The starting design is an antibody Fv, with a heavy chain (HC) and a light chain (LC), modelled against the PTS transporter subunit EIIB of an unclassified Cellulomonas. All structures and binding effects here are computed, not measured.

Target, possibly a single domain: MTEVDAARVADALLAAVGGVGNIALLTRCWARLRFELVNPDAVDRDAVSAVPEVVLGVHQHGQFQVVLRAGLLETFAALENLLLQPRPAQDRRDEDAPYER

Starting design: VH: EVQLQESGPSLVKPSQTLSLTCSVTGDFLRFPYWSWIRKFPGNKLEYMGYININGATRYHPSLKSRISITRDTSKNQHYLQLSSVTTEDTATYYCANVRGEYWGEGTLVTVSA VL: DIVLTQSPATLSVTPGDSVSLSCRASQSVDDNLHWYQQKSHESPRLLIKYASTLQSGIPSRFSGSGSGTDFTLSINSVETEDFGMYFCQQGDRSPYTFGGGTKLEIK

Computed backbone of the complex, before any changes:
Amino acid sequence: MTEVDAARVADALLAAVGGVGNIALLTRCWARLRFELVNPDAVDRDAVSAVPEVVLGVHQHGQFQVVLRAGLLETFAALENLLLQPRPAQDRRDEDAPYER
Amino acid sequence: EVQLQESGPSLVKPSQTLSLTCSVTGDFLRFPYWSWIRKFPGNKLEYMGYININGATRYHPSLKSRISITRDTSKNQHYLQLSSVTTEDTATYYCANVRGEYWGEGTLVTVSA
Amino acid sequence: DIVLTQSPATLSVTPGDSVSLSCRASQSVDDNLHWYQQKSHESPRLLIKYASTLQSGIPSRFSGSGSGTDFTLSINSVETEDFGMYFCQQGDRSPYTFGGGTKLEIK
């Protein structure tokens, strides 16, 4: 029961926050995944809410934060693994260009 | 297993650009985020910024107008450029992965006329 | 910016003593607080991540506790190699910040 598909949750959340190219940094605390996003407006709030394991998603402190009912560490580990996948050059959108100084 | 080494000049004149290289050996691709940190005289540490494997960066707001962090994944290197330096930029500069598990040896950079 | 205040600034002890070092955050950082050791002429070394998780390869005499704003690094039975500087660092939100450090020195 405790590992009811951390991979599925991670895949859904990754897509909902705009894909690997939109994540500048992923961190967590004991209850929350914390996404520093290149473009915060790319978050699909409906897709986030559709994930049964998600309690809430909120923008605060310069991050998009997701509270999970359970499986935080497993989902975080699954997300980290997805961030290491090679990114095809053709998947990048113009709005994913780094927002830098 | 992962080793980092900073390189670059140890003396830079005011108004010039400080340029440093971090060379990484070992499992470079296991760590998607790489950072620069500096230690001032008096033991004050400052987290300057980081770059991820996709090239996205975040910079300390006080440095935003002067800092550039870039990477060359084919060489397993990432770079720091800090423009318009003053004597206040004298510090030991470290590269590290964002989670602080691996650090370079550090290189002292002195800004002096 | 989140300010991390470390105390005491200097702690003088004899090998074998047990000690506690304090780090206080100006705002909650939940458990995203990390501890580093830095000896003279060396790079920082991660000791504790996420407030209480011991980093691989770190002796079990080191432990961390706390959450929110008040954090403690404890060293049970200080050894001679433990003398040096200790820094806390928050990774909760940018810009990431370090405390001012505690110097652990021989009495």

Numbering is sequential along each chain; residues without HC or LC belong to the target. The HC loops cover the strand around Leu25 and reach a helix bearing Glu80 and Leu84. The LC loops meet Arg28, Cys29, Trp30, Arg34 and His61.

## HC P32L+Y50L

HC Pro32 rests on Leu84, while HC Tyr50 lies against Leu25 and hydrogen-bonds to Glu36. What do two leucines do here?

Computed binding goes up, and this becomes the working design. HC Leu32 spreads across Glu80, Leu83 and Leu84, while HC Leu50 keeps the Leu25 contact without the hydrogen bond. Fuller nonpolar coverage of the helix may explain the gain, though neither change is tested alone.

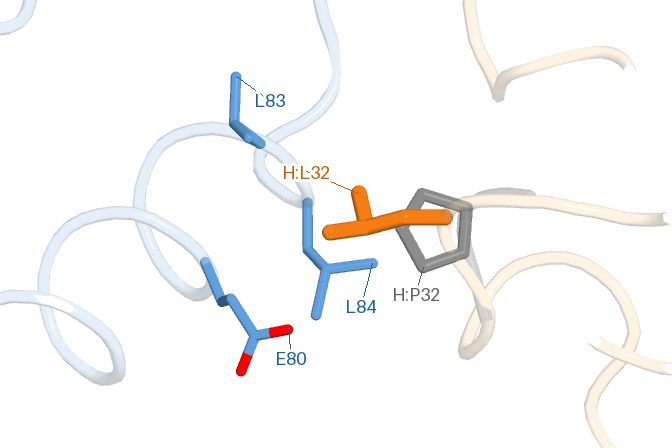
HC P32L beside Glu80, Leu83 and Leu84, with the old side chain gray, the new one orange and target residues blue. In every panel, a dashed line is a polar contact in that particular model; the discussion ignores those that don't recur across predictions.

## HC L50W

HC Leu50, in CDR-H2, sits against Leu25. How does tryptophan compare?

The mutant is predicted to bind far worse. HC Trp50 touches both Ala24 and Leu25, but HC Arg58 loses its contact with Ala24. The large ring probably crowds its neighbours.

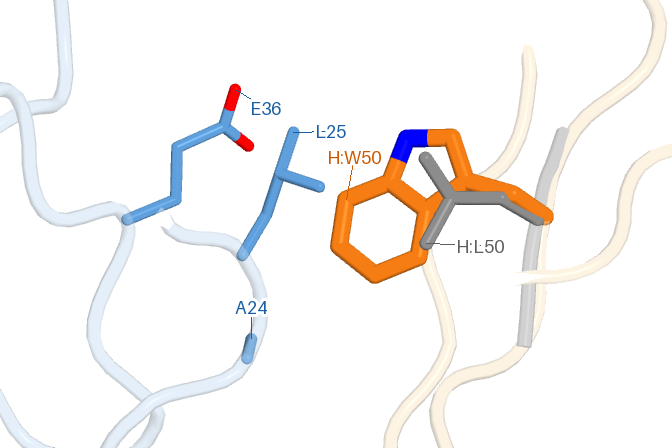
HC L50W with Ala24, Leu25 and Glu36.

## LC R93D

LC Arg93, in CDR-L3, leans on His61. What follows from reversing its charge?

Computed binding drops sharply, and no reliable pose emerges. Aspartate may be too short to reach His61, or unwelcome beside the acidic LC Asp92.

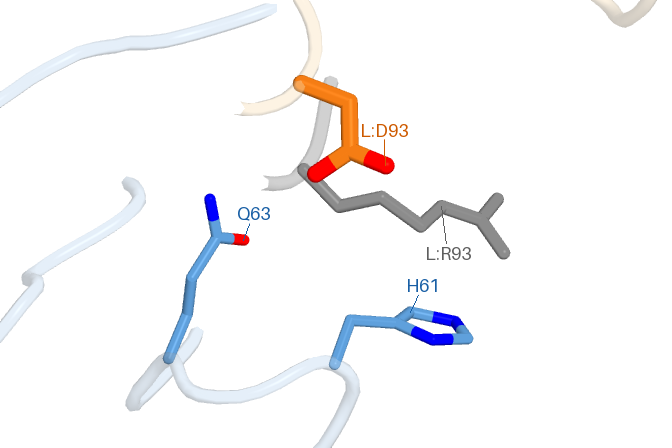
LC R93D near His61 and Gln63.

## HC Y33A

HC Tyr33, in CDR-H1, covers Leu25 and hydrogen-bonds to the Leu26 backbone. What happens with alanine?

This mutant badly underperforms in silico and cannot be placed with confidence. Alanine has neither ring nor hydroxyl, so the tyrosine likely anchors the antibody on this strand.

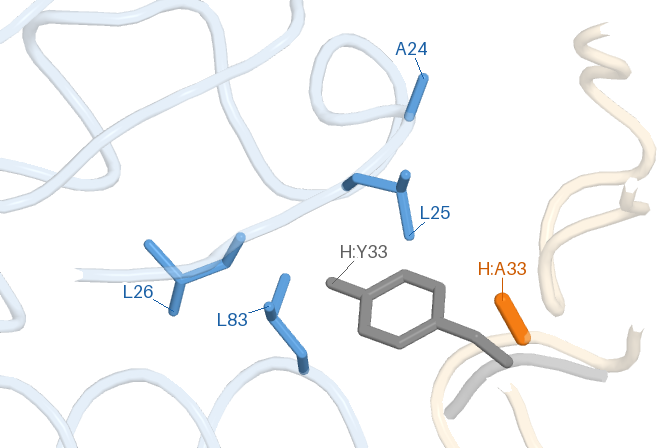
HC Y33A with Ala24, Leu25, Leu26 and Leu83.

## HC L50M

How does methionine fare in place of HC Leu50, against Leu25?

Computed binding is essentially unchanged, so leucine stays. HC Met50 only grazes Ala24 and Leu25. A flexible nonpolar chain apparently fits where tryptophan's bulk does not.

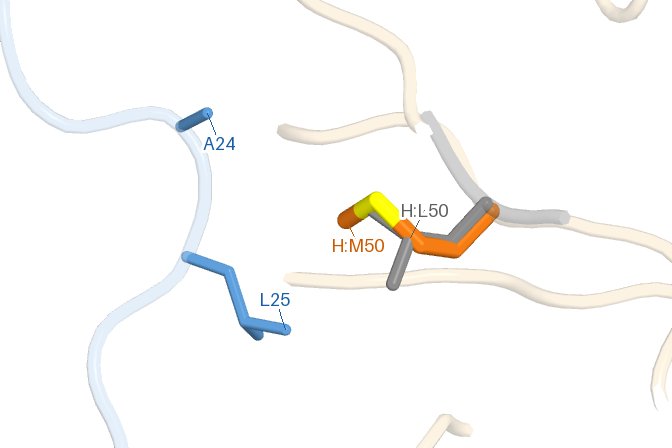
HC L50M beside Ala24 and Leu25.

## HC R99Q

HC Arg99, in CDR-H3, forms a salt bridge with Glu80. What does neutral glutamine do?

The mutant is level by the score and is not kept. HC Gln99 just brushes Glu80, while HC Asn54 gains a hydrogen bond to Arg87. Either the bridge contributes little or the new bond offsets its loss.

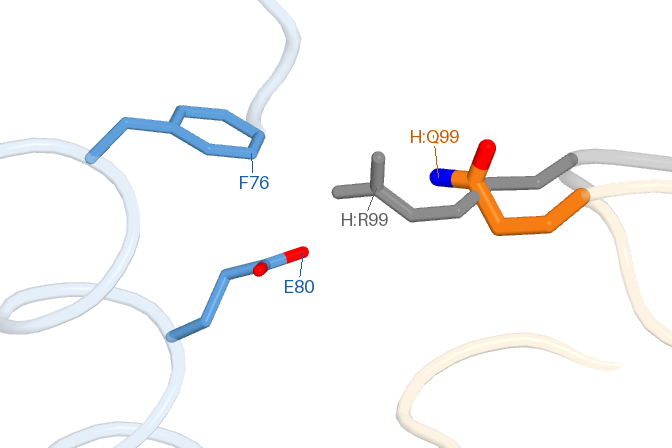
HC R99Q near Phe76 and Glu80.

## HC R58Q+Y59W and LC Y96H

In the working design, HC Arg58 touches Ala24, pairs with Glu36 and hydrogen-bonds to the Leu37 backbone. HC Tyr59 has no lasting target contact, and LC Tyr96 rests on Leu25. What comes of changing all three?

Predicted binding holds about steady, and the working design stands. The pose shifts: HC Gln58 touches Ala24 and hydrogen-bonds to Glu36, HC Trp59 meets Pro98, and LC His96 scarcely reaches Leu25. Gains and losses may cancel.

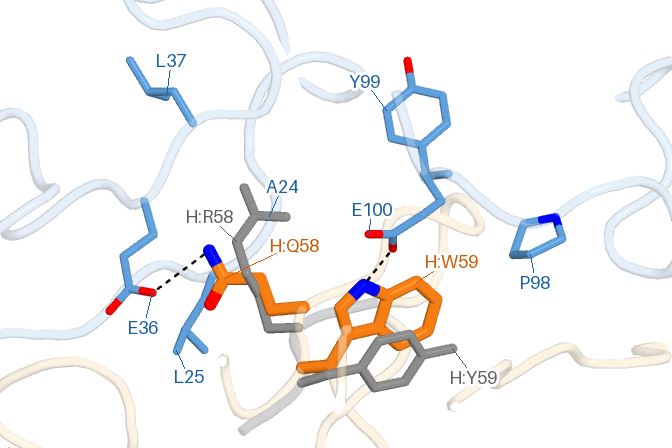
HC R58Q+Y59W with Ala24, Leu25, Glu36, Leu37 and Pro98 to Glu100.

## HC L50F+R99V

HC Leu50 contacts Leu25, and HC Arg99 pairs with Glu80. How do phenylalanine and valine compare?

The pair is inferior by the score. HC Phe50 still lies against Leu25, but HC Val99 makes no stable target contact. Aromatic bulk or the withdrawal from Glu80 could be responsible.

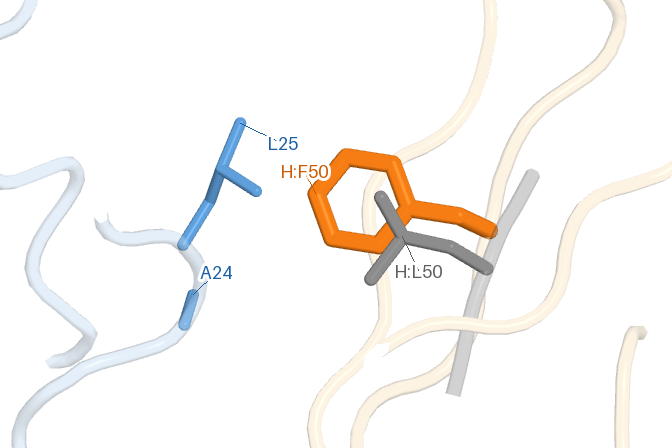
HC L50F beside Ala24 and Leu25.

## HC Y33F and LC D92S+S94M

HC Tyr33 engages Leu25 and the Leu26 backbone. LC Asp92 pairs with Arg34 and bonds through its backbone to Gln63, while LC Ser94 hydrogen-bonds to Glu36. What does this less polar set do?

Computed binding falls steeply. HC Phe33 touches Leu25 and Leu26 but has no hydroxyl to bond with. LC Ser92 keeps the Gln63 link and trades the salt bridge for a hydrogen bond, while LC Met94 only skims Leu25 and Glu36. The combined polar losses probably outweigh a new bond from LC Asn32 to Thr27.

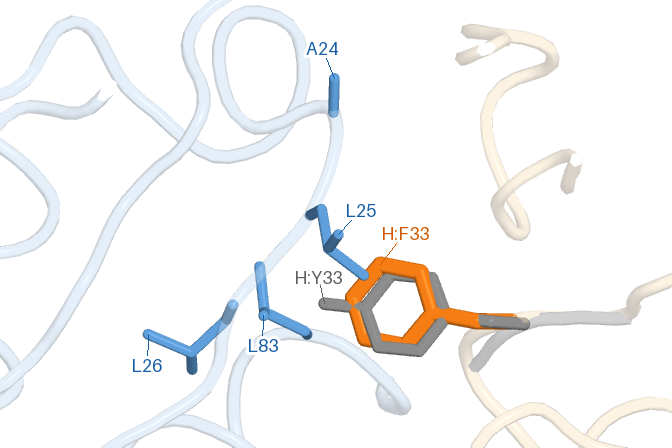
HC Y33F with Ala24, Leu25, Leu26 and Leu83.

## HC Y33A+R58K

HC Tyr33 holds Leu25 and Leu26, and HC Arg58 spans Ala24, Glu36 and Leu37. How do alanine and lysine fare together?

The mutant is far inferior by the score and has no dependable pose. HC Y33A has this effect alone, so little can be learned about the lysine.

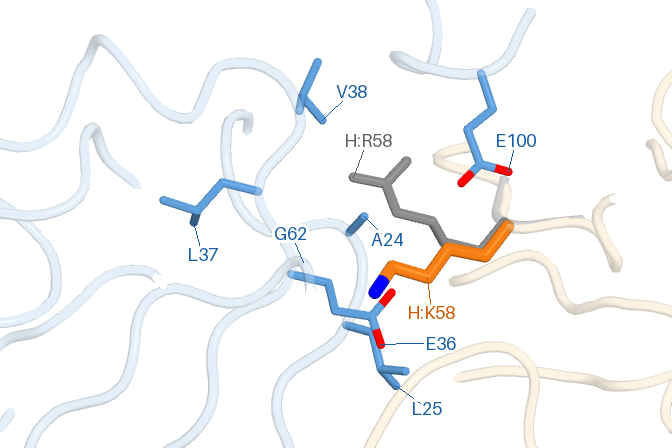
HC R58K, overlaid on the earlier pose, near Ala24, Glu36 and Leu37.

## HC Y33W+Y59E and LC D92E

HC Tyr33 sits at Leu25 and Leu26, HC Tyr59 lacks a regular target partner, and LC Asp92 engages Arg34 and Gln63. What is the effect of these three changes?

Predicted binding is much worse, and the pose is uncertain. Tryptophan cannot reproduce the tyrosine's hydroxyl geometry, a plausible cause, but either glutamate could contribute.

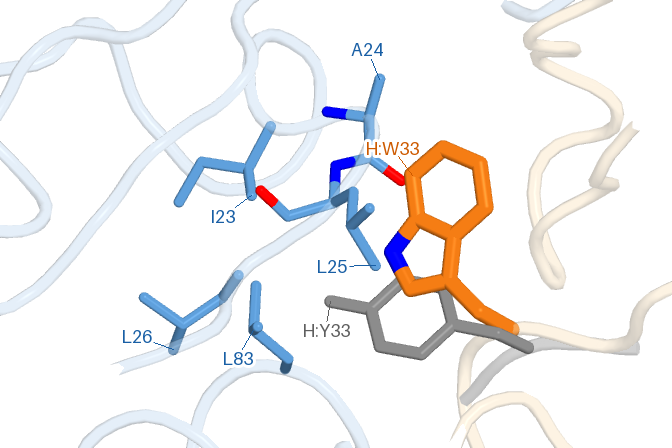
HC Y33W, overlaid on the earlier pose, with Ile23 to Leu26 and Leu83.

## HC L32I

HC Leu32 covers Glu80, Leu83 and Leu84. Does moving its branch point matter?

The two designs perform alike in silico, and leucine remains. HC Ile32 meets the same residues; HC Ile53 gains contact with Leu84 as HC Asn52 loses packing against Ala24. The helix seems to accept either aliphatic shape.

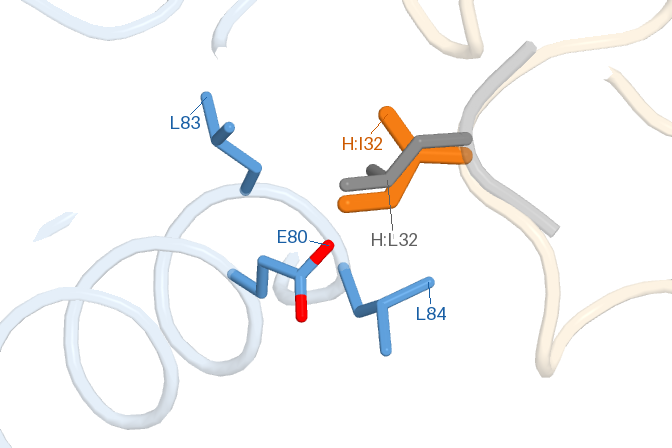
HC L32I beside Glu80, Leu83 and Leu84.

## HC N54H

HC Asn54, in CDR-H2, hydrogen-bonds to the Val20 backbone. What does histidine do there?

The mutant is predicted to bind better and becomes the working design. HC His54 lies against Val20 and Arg87 and hydrogen-bonds to Arg87 and the Leu83 backbone. A ring that both packs and bonds seems to outweigh the packing lost between HC Asn52 and Ala24 and between LC Asp31 and Cys29.

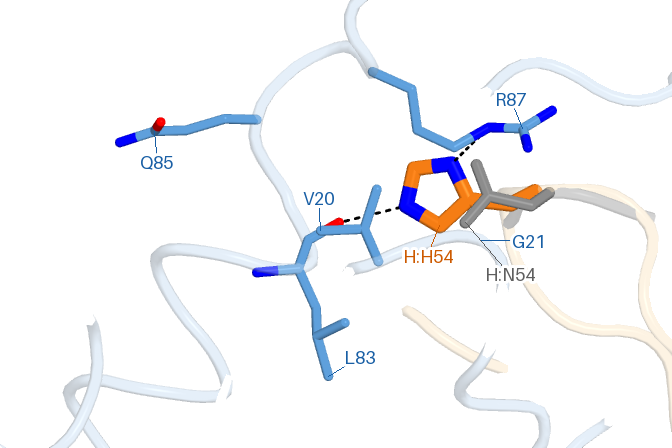
HC N54H among Val20, Gly21, Leu83, Gln85 and Arg87.

## HC Y33A+H54I

HC Tyr33 grips Leu25 and Leu26, while HC His54 contacts Val20, Leu83 and Arg87. What if both become aliphatic?

Computed binding goes down heavily, with no trustworthy pose. Isoleucine cannot make histidine's hydrogen bonds, but losing the tyrosine could explain the result alone.

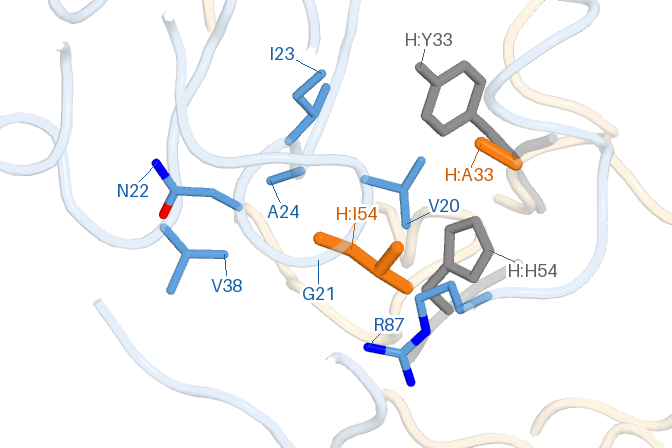
HC H54I+Y33A, overlaid on the earlier pose, with Val20 to Ala24, Val38 and Arg87.

## HC F31H and LC D30S+N32S

HC Phe31 grazes Leu84. LC Asp30 touches Cys29 and pairs with Arg34, and LC Asn32 hydrogen-bonds to the Arg28 backbone. How does this trio fare?

It outperforms the working design in silico and replaces it. HC His31 still only grazes Leu84, and LC Ser30 keeps Cys29 without the salt bridge. Arg34 now hydrogen-bonds to LC Ser32 and the LC Gly91 backbone. Smaller side chains may let Arg34 settle into place, though no single change can be credited.

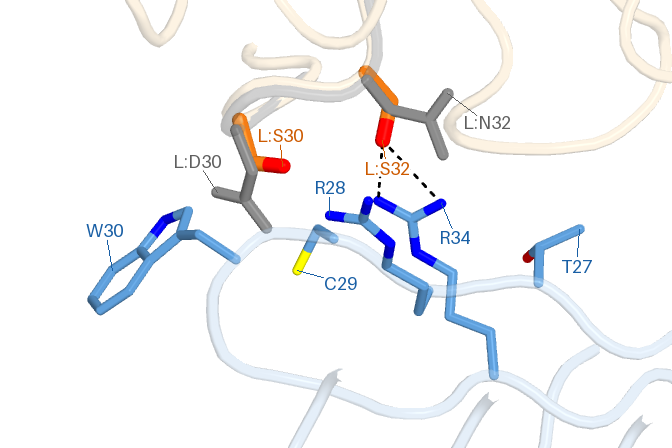
LC D30S+N32S with Thr27, Arg28, Cys29, Trp30 and Arg34.

## LC G91T

LC Gly91, in CDR-L3, bonds to Arg34 through its backbone. What does adding a side chain do?

Computed binding hardly moves, so glycine stays. The pose shifts, but LC Thr91 retains the bond, which needs no side chain.

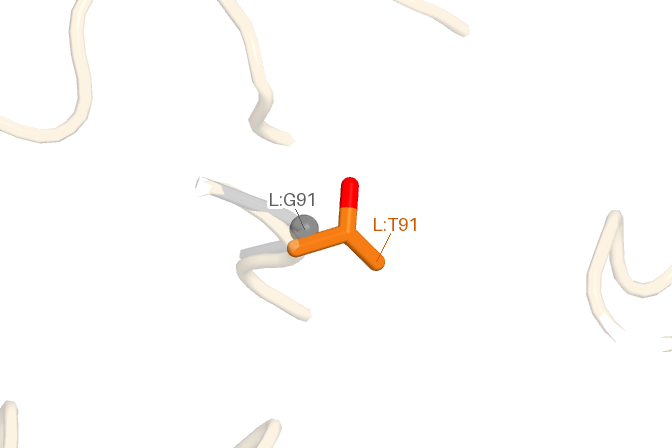
Close-up of LC G91T, with no target residue near enough to draw.

## What the target wants

The best design carries HC F31H+P32L+Y50L+N54H and LC D30S+N32S. It has a confidently modelled interface and is predicted to bind far better than the start.

Final design: VH: EVQLQESGPSLVKPSQTLSLTCSVTGDFLRHLYWSWIRKFPGNKLEYMGLINIHGATRYHPSLKSRISITRDTSKNQHYLQLSSVTTEDTATYYCANVRGEYWGEGTLVTVSA VL: DIVLTQSPATLSVTPGDSVSLSCRASQSVSDSLHWYQQKSHESPRLLIKYASTLQSGIPSRFSGSGSGTDFTLSINSVETEDFGMYFCQQGDRSPYTFGGGTKLEIK

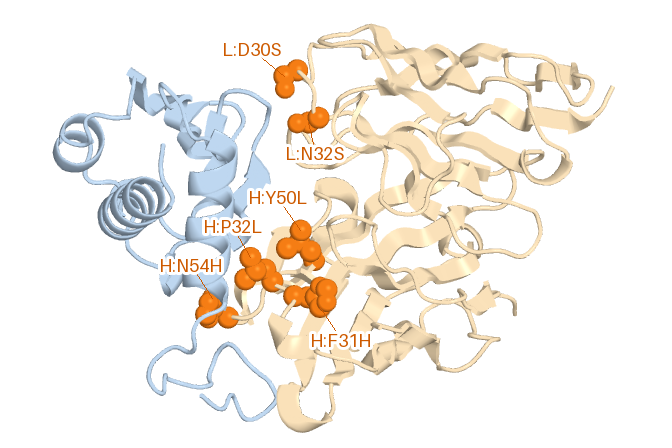
The final complex, target pale blue and binder pale orange, with side chains that differ from the start as orange spheres.

On the strand, the predictions favor HC Tyr33, with its ring on Leu25 and its hydroxyl at the Leu26 backbone, and leucine or methionine at HC 50. Along the helix, they favor leucine or isoleucine at HC 32, and histidine at HC 54 to link Leu83 and Arg87.

They also favor LC Arg93 against His61 and polar partners for Arg34 and Glu36. LC Ser32, LC Asp92, LC Ser94 and HC Arg58 supply these, although none is tested alone. HC 99 tolerates glutamine, and LC 91 threonine.

The clearest things to avoid, by these predictions, are alanine at HC 33, tryptophan at HC 50 and aspartate at LC 93. Phenylalanine at HC 50 and other aromatics at HC 33 are suspect too, but appear only alongside other changes.